Engineer: The target is a DUF3562 domain-containing protein from Betaproteobacteria bacterium: MQTPYENRDEEAFHQSVVNALAEEIRQPVENVRIVYESEFARLKSRAKVKNYLALLTSRRTREKLLGKPSE

The starting antibody Fv, numbered sequentially along each chain, is: VH: EVQLVESGGGLVQPGGSLRLSCAASGFTISFYYMHWVRQAPGKGLEWVASIFALGGPTYYADSVKGRFTISADTSKNTAYLQMNSLRAEDTAVYYCAREDIEIGGREIIVMEYWGQGTLVTVSS VL: DIQMTQSPSSLSASVGDRVTITCRASQSIGNYLAWYQQKPGKAPKLLIYSASNLASGVPSRFSGSRSGTDFTLTISSLQPEDFATYYCQQTFNSSLTYTFGQGTKVEIK

In silico complex, binder last:
């Protein structure tokens, strides 16, 4: 199974984010992971400051799964 | 509403230790970078440390590396700054802050929310 | 490390004056610069993000601009509540090693 992560440390970090996000929004971990990894891959090549990918990806994943309000 | 409340400041001798707490409400710290910024009396702002609260990367100013440790307990929605080997020049008000990285779909980086600070005095 | 050089360190002004404060970055930081206002005994308050955008609730007399690595905060007509210390902060460093300018204290003449 192909993931968007470059190495095991990156994968482990983002999986911990996925698990925590799933608990917060009360969604199945696998559903959160699918959306999260799709958003991460989409954002990774475009983000100017890559240290914020976990934060941005989490925000976008929450929005997609919960139907975010307009800003 | 987003609120940050610092605690744990006080008077300590040089070489001593303190742990500061930043209790957050109105958001889940797990998905944010949390920051400590200090201000010595009559002086400017100095960034100290940052953490992605969910066990993520930590970053330190050169002036505190090896002496301070930033950490977070997501179950308590609280960030911490463990300060060891304290020196007189560490005397300051310590603020915690949360950054916002997107407003209106535009990628930004800004410390929008700050606590009111906790005073640390390092004195013989 | 990116150095932020803020000037002046202090200034005296009267209500109604136009006040200009400058920060210079030691290297290019794009628009990743914020301005903060701080009154004695209070936490800093965000004024400007991304070099030129007003934060919510900030009066329109405040404005920010960039020319290369030079950044300017302008208060078009100084008000009594604007007497405070102002800081710039670069937020470009990819390692999250933020740097503040030294601050500019704006005092009543």
């Amino acid at each position: 199974m192909q993931t968007p992560y470059e190495n095991r440390d990156e994968e482990a970090f983002h999986q911990s984010v996925v698990n925590a996000l799933a608990e917060e929004i009360r969604q199945p971990v696998e559903n959160v992971r699918i959306v999260y990894e799709s958003e991460f891959a989409r954002l990774k090549s475009r983000a100017k400051v890559k240290n914020y990918l976990a934060l941005l990806t989490s925000r976008r994943t929450r929005e997609k799964l919960l139907g975010k309000p307009s800003e | 509403e987003v609120q940050l409340v610092e605690s744990g400041g006080g008077l300590v001798q040089p070489g001593g230790s303190l742990r500061l707490s930043c209790a957050a409400s109105g958001f889940t710290i797990s998905f944010y970078y949390m920051h400590w910024v200090r201000q010595a009396p009559g002086k400017g702002l100095e960034w100290v440390a940052s953490i992605f609260a969910l066990g993520g990367p930590t970053y330190y100013a050169d002036s505190v590396k090896g002496r301070f440790t930033i950490s977070a307990d997501t179950s308590k929605n609280t960030a911490y700054l463990q300060m060891n080997s304290l020196r007189a020049e560490d005397t300051a008000v310590y603020y915690c802050a949360r950054e916002d990285i997107e407003i209106g779909g535009r990628e930004i980086i800004v410390m929008e929310y700050w606590g009111q600070g906790t005073l640390v005095t390092v004195s013989s | 490390d990116i150095q932020m050089t803020q000037s002046p360190s202090s200034l005296s002004a009267s209500v109604g004056d136009r006040v200009t404060i400058t920060c210079r970055a030691s290297q290019s930081i794009g628009n990743y610069l914020a301005w903060y206002q701080q009154k004695p005994g209070k936490a800093p308050k965000l004024l400007i993000y991304s070099a030129s955008n007003l934060a919510s609730g900030v009066p329109s007399r405040f404005s920010g601009s960039r020319s290369g690595t030079d950044f300017t905060l302008t208060i078009s007509s100084l008000q009594p509540e604007d007497f405070a210390t102002y800081y710039c902060q670069q937020t470009f460093n990819s390692s999250l090693t933020y740097t503040f300018g030294q601050g500019t204290k704006v005092e009543i003449k």

Analyst: Every structure and binding outcome here is a computed prediction, not an assay result.

Engineer: What does VH I101M do?

Analyst: It is predicted to destabilize the complex. VH Ile101, in CDR-H3, rests against target Tyr52, Leu55 and Leu56, whereas methionine yields no reliable pose. A compact, branched side chain may suit this hydrophobic patch better than a flexible one.

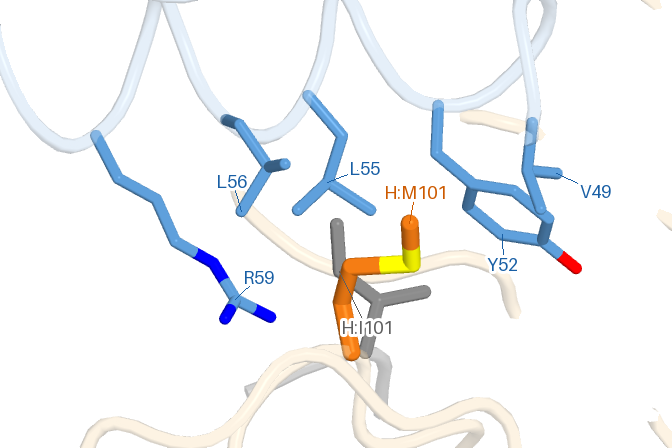
VH I101M near target Tyr52, Leu55 and Leu56, with the old side chain gray, the new one orange and target residues blue. Only one of the repeated predictions is pictured each time, with dashes for its possible hydrogen bonds; the discussion ignores those that don't recur across predictions.

Engineer: And VH Y59E, in CDR-H2?

Analyst: It underperforms in silico. The tyrosine only grazes target Asn51, and the glutamate variant cannot be placed with confidence. So faint a contact does little to explain the loss.

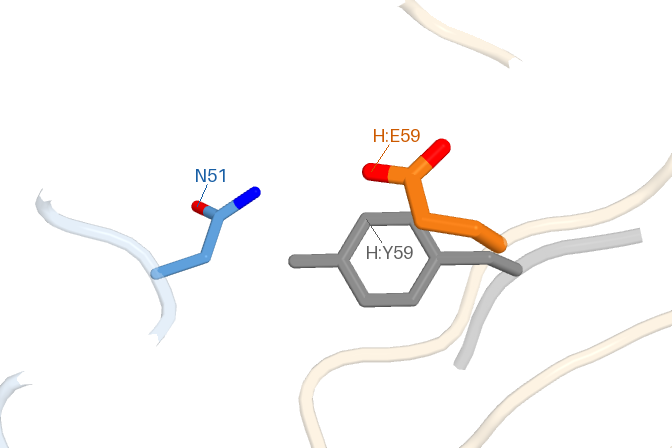
VH Y59E beside target Asn51.

Engineer: How does VH I109Q fare?

Analyst: It is about level by the score, so isoleucine stays. This CDR-H3 residue lies against target Val49 and Tyr52, while glutamine keeps only Tyr52. Its Val49 contact seems dispensable here.

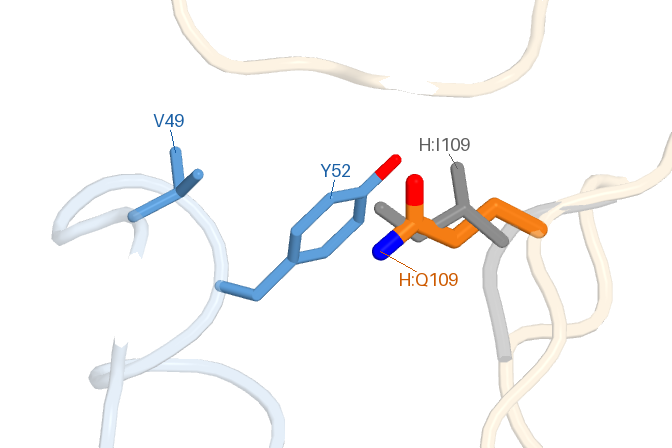
VH I109Q with target Val49 and Tyr52.

Engineer: What about VH E102W?

Analyst: The modelled interaction gets weaker. The CDR-H3 glutamate leans on target Leu56 and forms a salt bridge with Arg60. Tryptophan gives no dependable pose, perhaps because it adds bulk and removes that charge pairing.

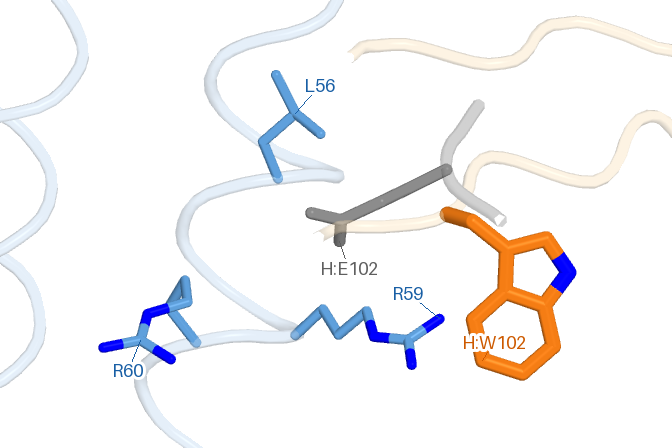
VH E102W near target Leu56, Arg59 and Arg60.

Engineer: Suppose we make VH I109D.

Analyst: That is a predicted loss. The isoleucine's packing on target Val49 and Tyr52 gives way to an uncertain pose. Since neutral glutamine is tolerated, aspartate's charge or shorter reach probably suits this nonpolar spot poorly.

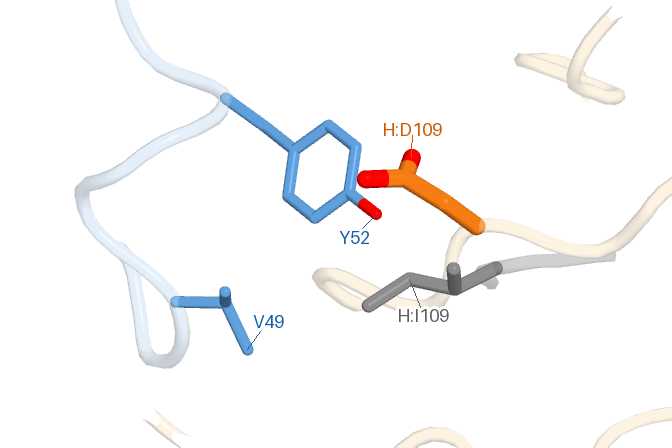
VH I109D overlaid on the earlier design's pose, with target Val49 and Tyr52.

Engineer: And VH I103D, in the same loop?

Analyst: It is a large predicted gain and becomes the current lead. The isoleucine has no consistent target contact, and the aspartate just brushes target Leu56 and Arg60, while VH Ile101 loses Leu55. An acid near arginines may be preferable to an unused hydrophobic group, but these contacts hardly explain the size of the gain.

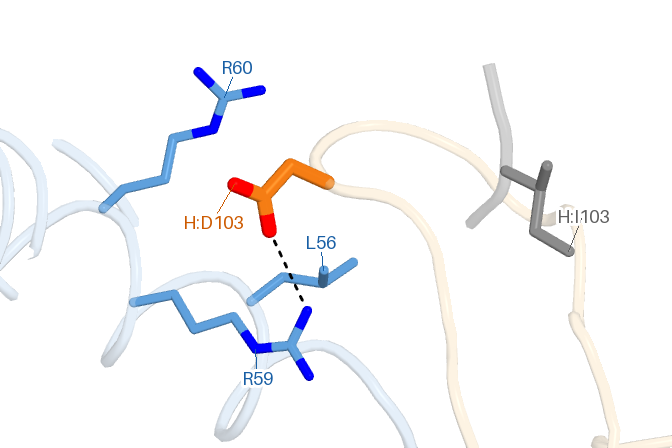
VH I103D with the old binder overlaid on the variant's pose, near target Leu56, Arg59 and Arg60.

Engineer: What happens with VH F52I + VH L54Y + VL L96F?

Analyst: The candidate is far inferior by the score. In the current lead, VH Phe52 sits on target Ala54 and Leu55, VH Leu54 on Ala20 and Leu21, and VL Leu96 on Asn51 and Tyr52. With all three reshaped, no trustworthy pose emerges, and no single mutation can be blamed.

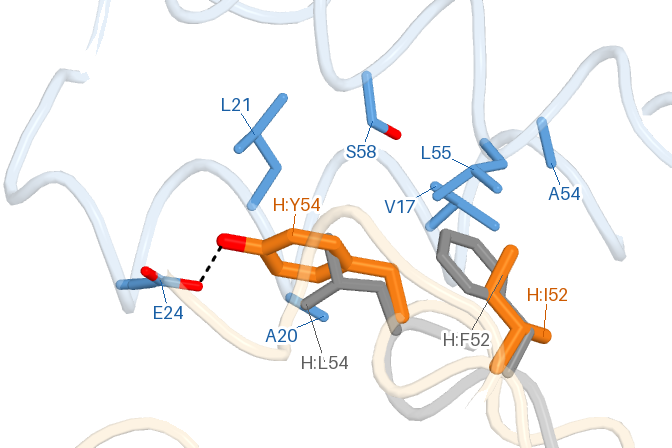
VH F52I + VH L54Y near target Ala20, Leu21, Ala54 and Leu55.

Engineer: How about VL N93L, in CDR-L3?

Analyst: It is predicted to destabilize the complex severely. The asparagine packs against and hydrogen-bonds to target Tyr52, and its backbone bonds to Asn51. Leucine leaves the pose unresolved. Losing a polar side chain may matter in this particular design, though that is uncertain.

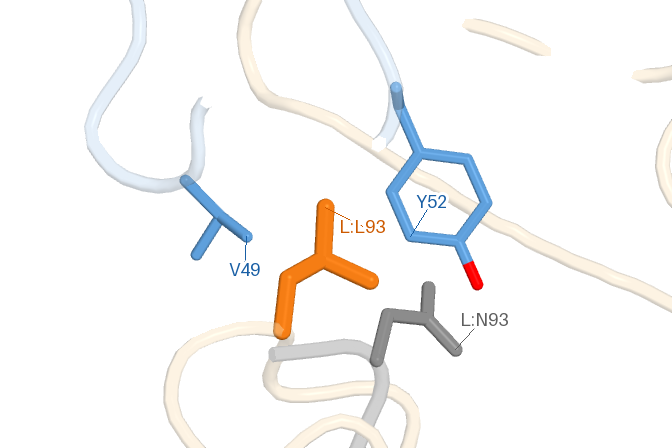
VL N93L beside target Val49 and Tyr52.

Engineer: What does VH Y32N do in CDR-H1?

Analyst: The modelled interaction gets much weaker. Both side chains only skim target Leu55 and Arg59, but the pose moves. VH Ser30 loses its hydrogen bond and packing with target Glu24, and VH Phe31 its backbone bond to Arg59. New packing by VH Phe31 on target Val17 and Ala20, and VH Phe52 on Phe13, does not compensate. The tyrosine may help position the loop.

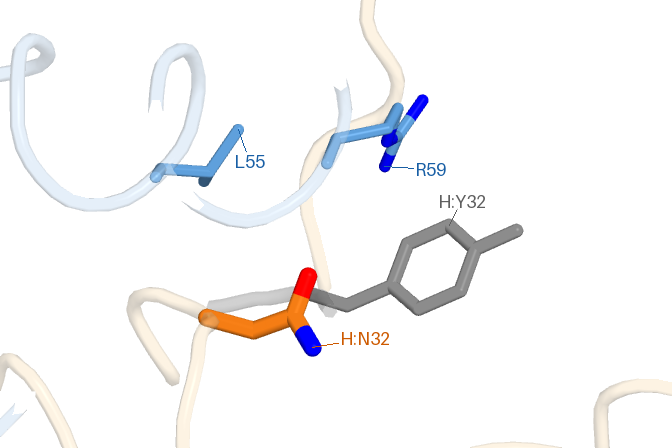
VH Y32N with target Leu55 and Arg59.

Engineer: And VH F52L by itself?

Analyst: It underperforms badly in silico. Phenylalanine in CDR-H2 covers target Ala54 and Leu55, but leucine reaches only Leu55. Although VH Asp103 gains a salt bridge with target Arg60, the smaller side chain probably leaves this helical surface underfilled.

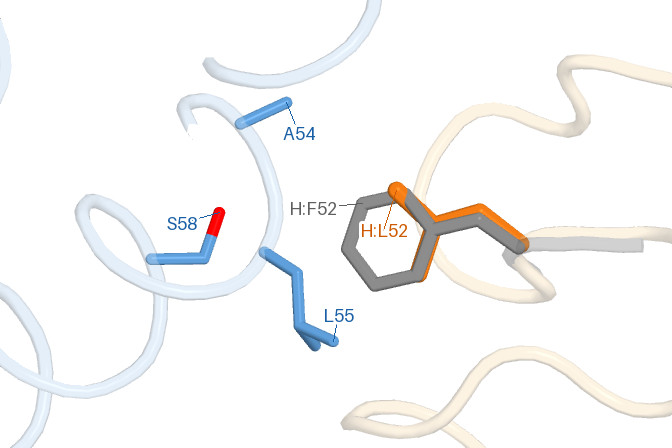
VH F52L against target Ala54, Leu55 and Ser58.

Engineer: What about VH F52W?

Analyst: It is predicted to stabilize the complex and becomes the current lead. Tryptophan keeps target Ala54 and Leu55 and extends to Val17. VH Tyr33 loses its hydrogen bond to the target Asn51 backbone, and VH Asp103 pairs with Arg60. That salt bridge also appears with leucine, so broader aromatic coverage is the likelier explanation.

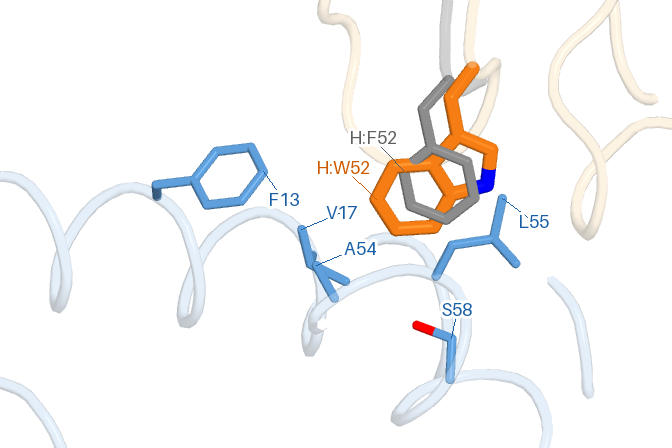
VH F52W among target Phe13, Val17, Ala54 and Leu55.

Engineer: How does VH G104E compare?

Analyst: It outperforms in silico and takes over as the current lead. The CDR-H3 glycine lightly touches target Ala47, Lys48 and Leu56, whereas glutamate makes a salt bridge with Arg42. VH Asp103 switches from target Arg60 to Arg59, VH Ile101 picks up Val49, and VH Gly105 bonds backbone to backbone with Lys48. Both charge pairing and a reseated loop could contribute.

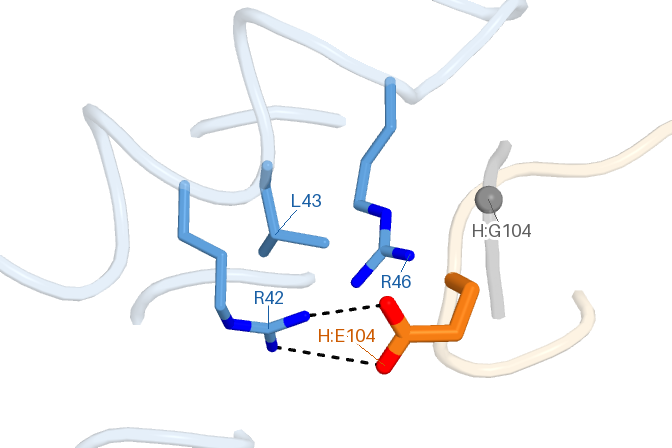
VH G104E near target Arg42, Leu43 and Arg46.

Engineer: What comes of VH T28S + VL N93S + VL Y98F?

Analyst: The modelled interaction is essentially unchanged, and the mutations are not kept. Either residue at VH 28 only grazes target Glu24. VL Ser93 retains the backbone bond to target Asn51 but loses the packing and hydrogen bond with Tyr52. VL Phe98, lacking a hydroxyl, also gives up a bond to that tyrosine. Those bonds look expendable here, though the mutations could offset one another.

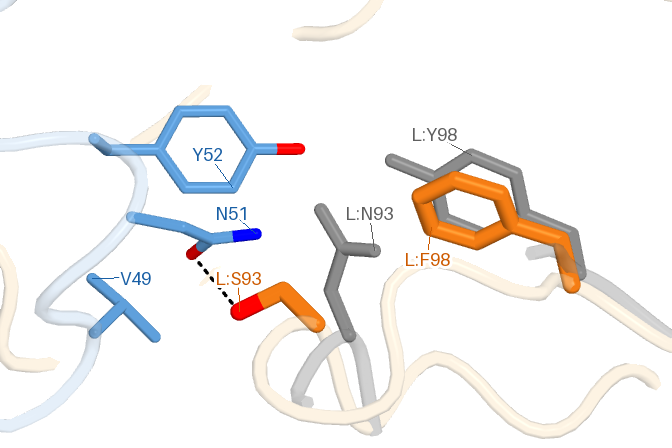
VL N93S + VL Y98F with target Val49, Asn51 and Tyr52.

Engineer: And VH W52E + VH E99L + VL L96F?

Analyst: That is a large predicted loss. VH Glu52 loses target Val17 and scarcely meets Ala54 and Leu55. VH Leu99 still packs on target Tyr52 without the glutamate's hydrogen bond, and VL Phe96 adds Tyr52 to its Asn51 contact. Elsewhere, VH Thr74 bonds to target Glu24, and VH Ile109 replaces VH Ile101 on Val49. Putting a charge on the tryptophan's hydrophobic patch is my main suspect, but it is not isolated.

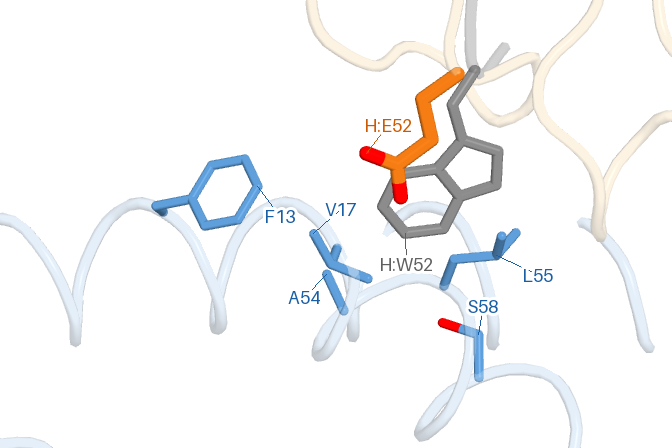
VH W52E near target Val17, Ala54 and Leu55.

Engineer: What does VL N93L do in the current lead?

Analyst: This time it is predicted to be roughly neutral, so asparagine stays. Leucine keeps the backbone bond to target Asn51 and the packing on Tyr52, dropping the side-chain hydrogen bond, while VL Leu96 loses Asn51. Perhaps VH Trp52 and VH Glu104 now hold the pose well enough to absorb the change.

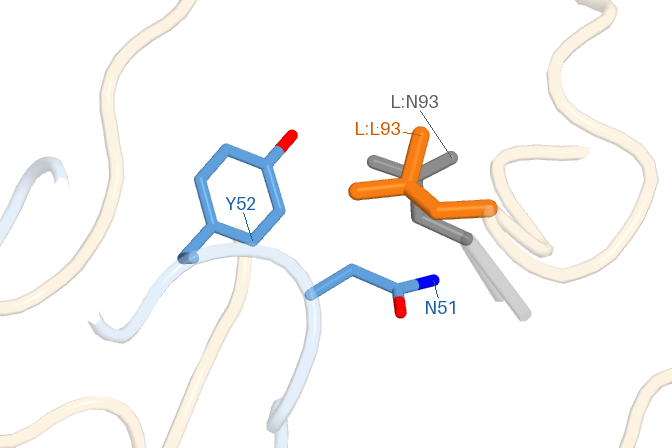
VL N93L with target Asn51 and Tyr52.

Engineer: How about VH P57L + VH E99L + VH D100E?

Analyst: The candidate is superior by the score and becomes the current lead. VH Leu57 meets target Phe13, as proline does. VH Leu99 keeps the packing on target Tyr52 without the hydrogen bond, and neither acid at VH 100 makes lasting contact.

Nearby, VH Ile101 trades target Val49 for Leu55, while VH Asp103 and VH Ile109 settle onto Val49. The salt bridges from VH Asp103 to target Arg59 and VH Glu104 to Arg42 disappear. Improved nonpolar packing may outweigh them, but the credit belongs to the mutations as a set.

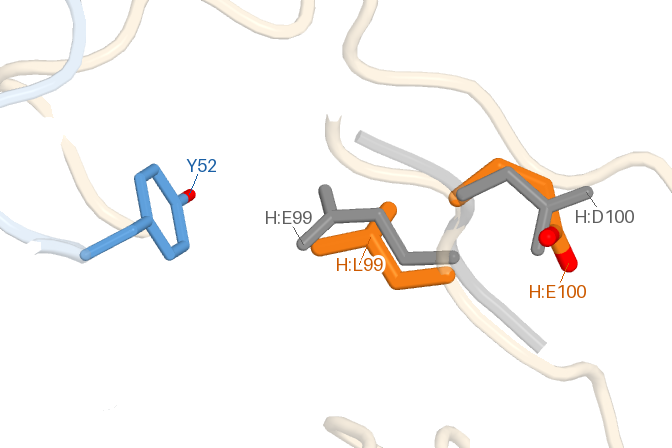
VH E99L + VH D100E near target Tyr52.

Engineer: And VH L54V, in CDR-H2?

Analyst: The modelled interaction gets weaker. Valine touches target Ala20, Leu21 and Glu24 just as leucine does, but being shorter may fit less snugly. VH Ile101 loses target Leu55, VL Leu96 loses Tyr52, and VL Asn93 loses a bond to the Lys48 backbone. VH Glu104 gains salt bridges to target Arg42 and Arg46, and VL Asn93 packs on Tyr52, without rescuing the candidate.

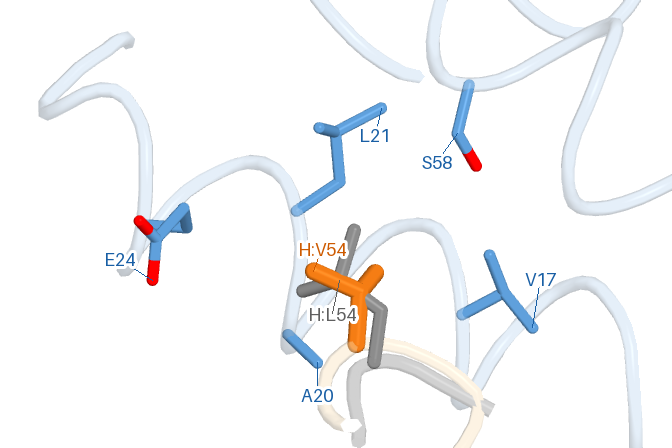
VH L54V against target Ala20, Leu21 and Glu24.

Engineer: Which design comes out best overall?

Analyst: The one carrying VH F52W + P57L + E99L + D100E + I103D + G104E, with VL unchanged. It far outperforms the start in silico, and its interface is confidently predicted: VH: EVQLVESGGGLVQPGGSLRLSCAASGFTISFYYMHWVRQAPGKGLEWVASIWALGGLTYYADSVKGRFTISADTSKNTAYLQMNSLRAEDTAVYYCARLEIEDEGREIIVMEYWGQGTLVTVSS VL: DIQMTQSPSSLSASVGDRVTITCRASQSIGNYLAWYQQKPGKAPKLLIYSASNLASGVPSRFSGSRSGTDFTLTISSLQPEDFATYYCQQTFNSSLTYTFGQGTKVEIK

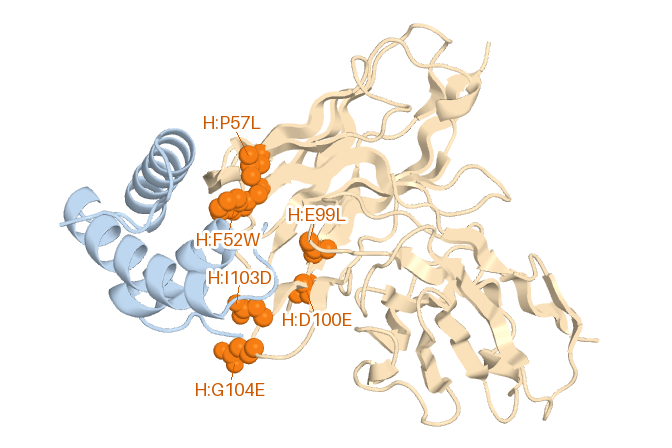
The whole final complex, with the target pale blue, the binder pale orange and side chains that differ from the start as orange spheres.

Engineer: So what does this target want from a binder?

Analyst: The predictions favor broad hydrophobic coverage of its helices. That means a large aromatic at VH 52 over target Val17, Ala54 and Leu55, and leucine at VH 54 on Ala20 and Leu21. VH Leu57 covers target Phe13, while VH Ser30, Phe31 and Tyr32 engage the region around Glu24 and Arg59.

The target's Val49 and Tyr52 are best surrounded by mostly nonpolar side chains, with VH Tyr33, Leu99, Ile101 and Ile109 and VL Tyr32 and Leu96 sharing the work. VL Asn93 and Tyr98 add hydrogen bonds that appear more negotiable. Acids are favored at VH 102 to 104, near the target's arginines, although individual salt bridges come and go.

The predictions argue against shrinking VH 32, 52 or 54, and against glutamate at VH 59, methionine at VH 101, tryptophan at VH 102 or aspartate at VH 109.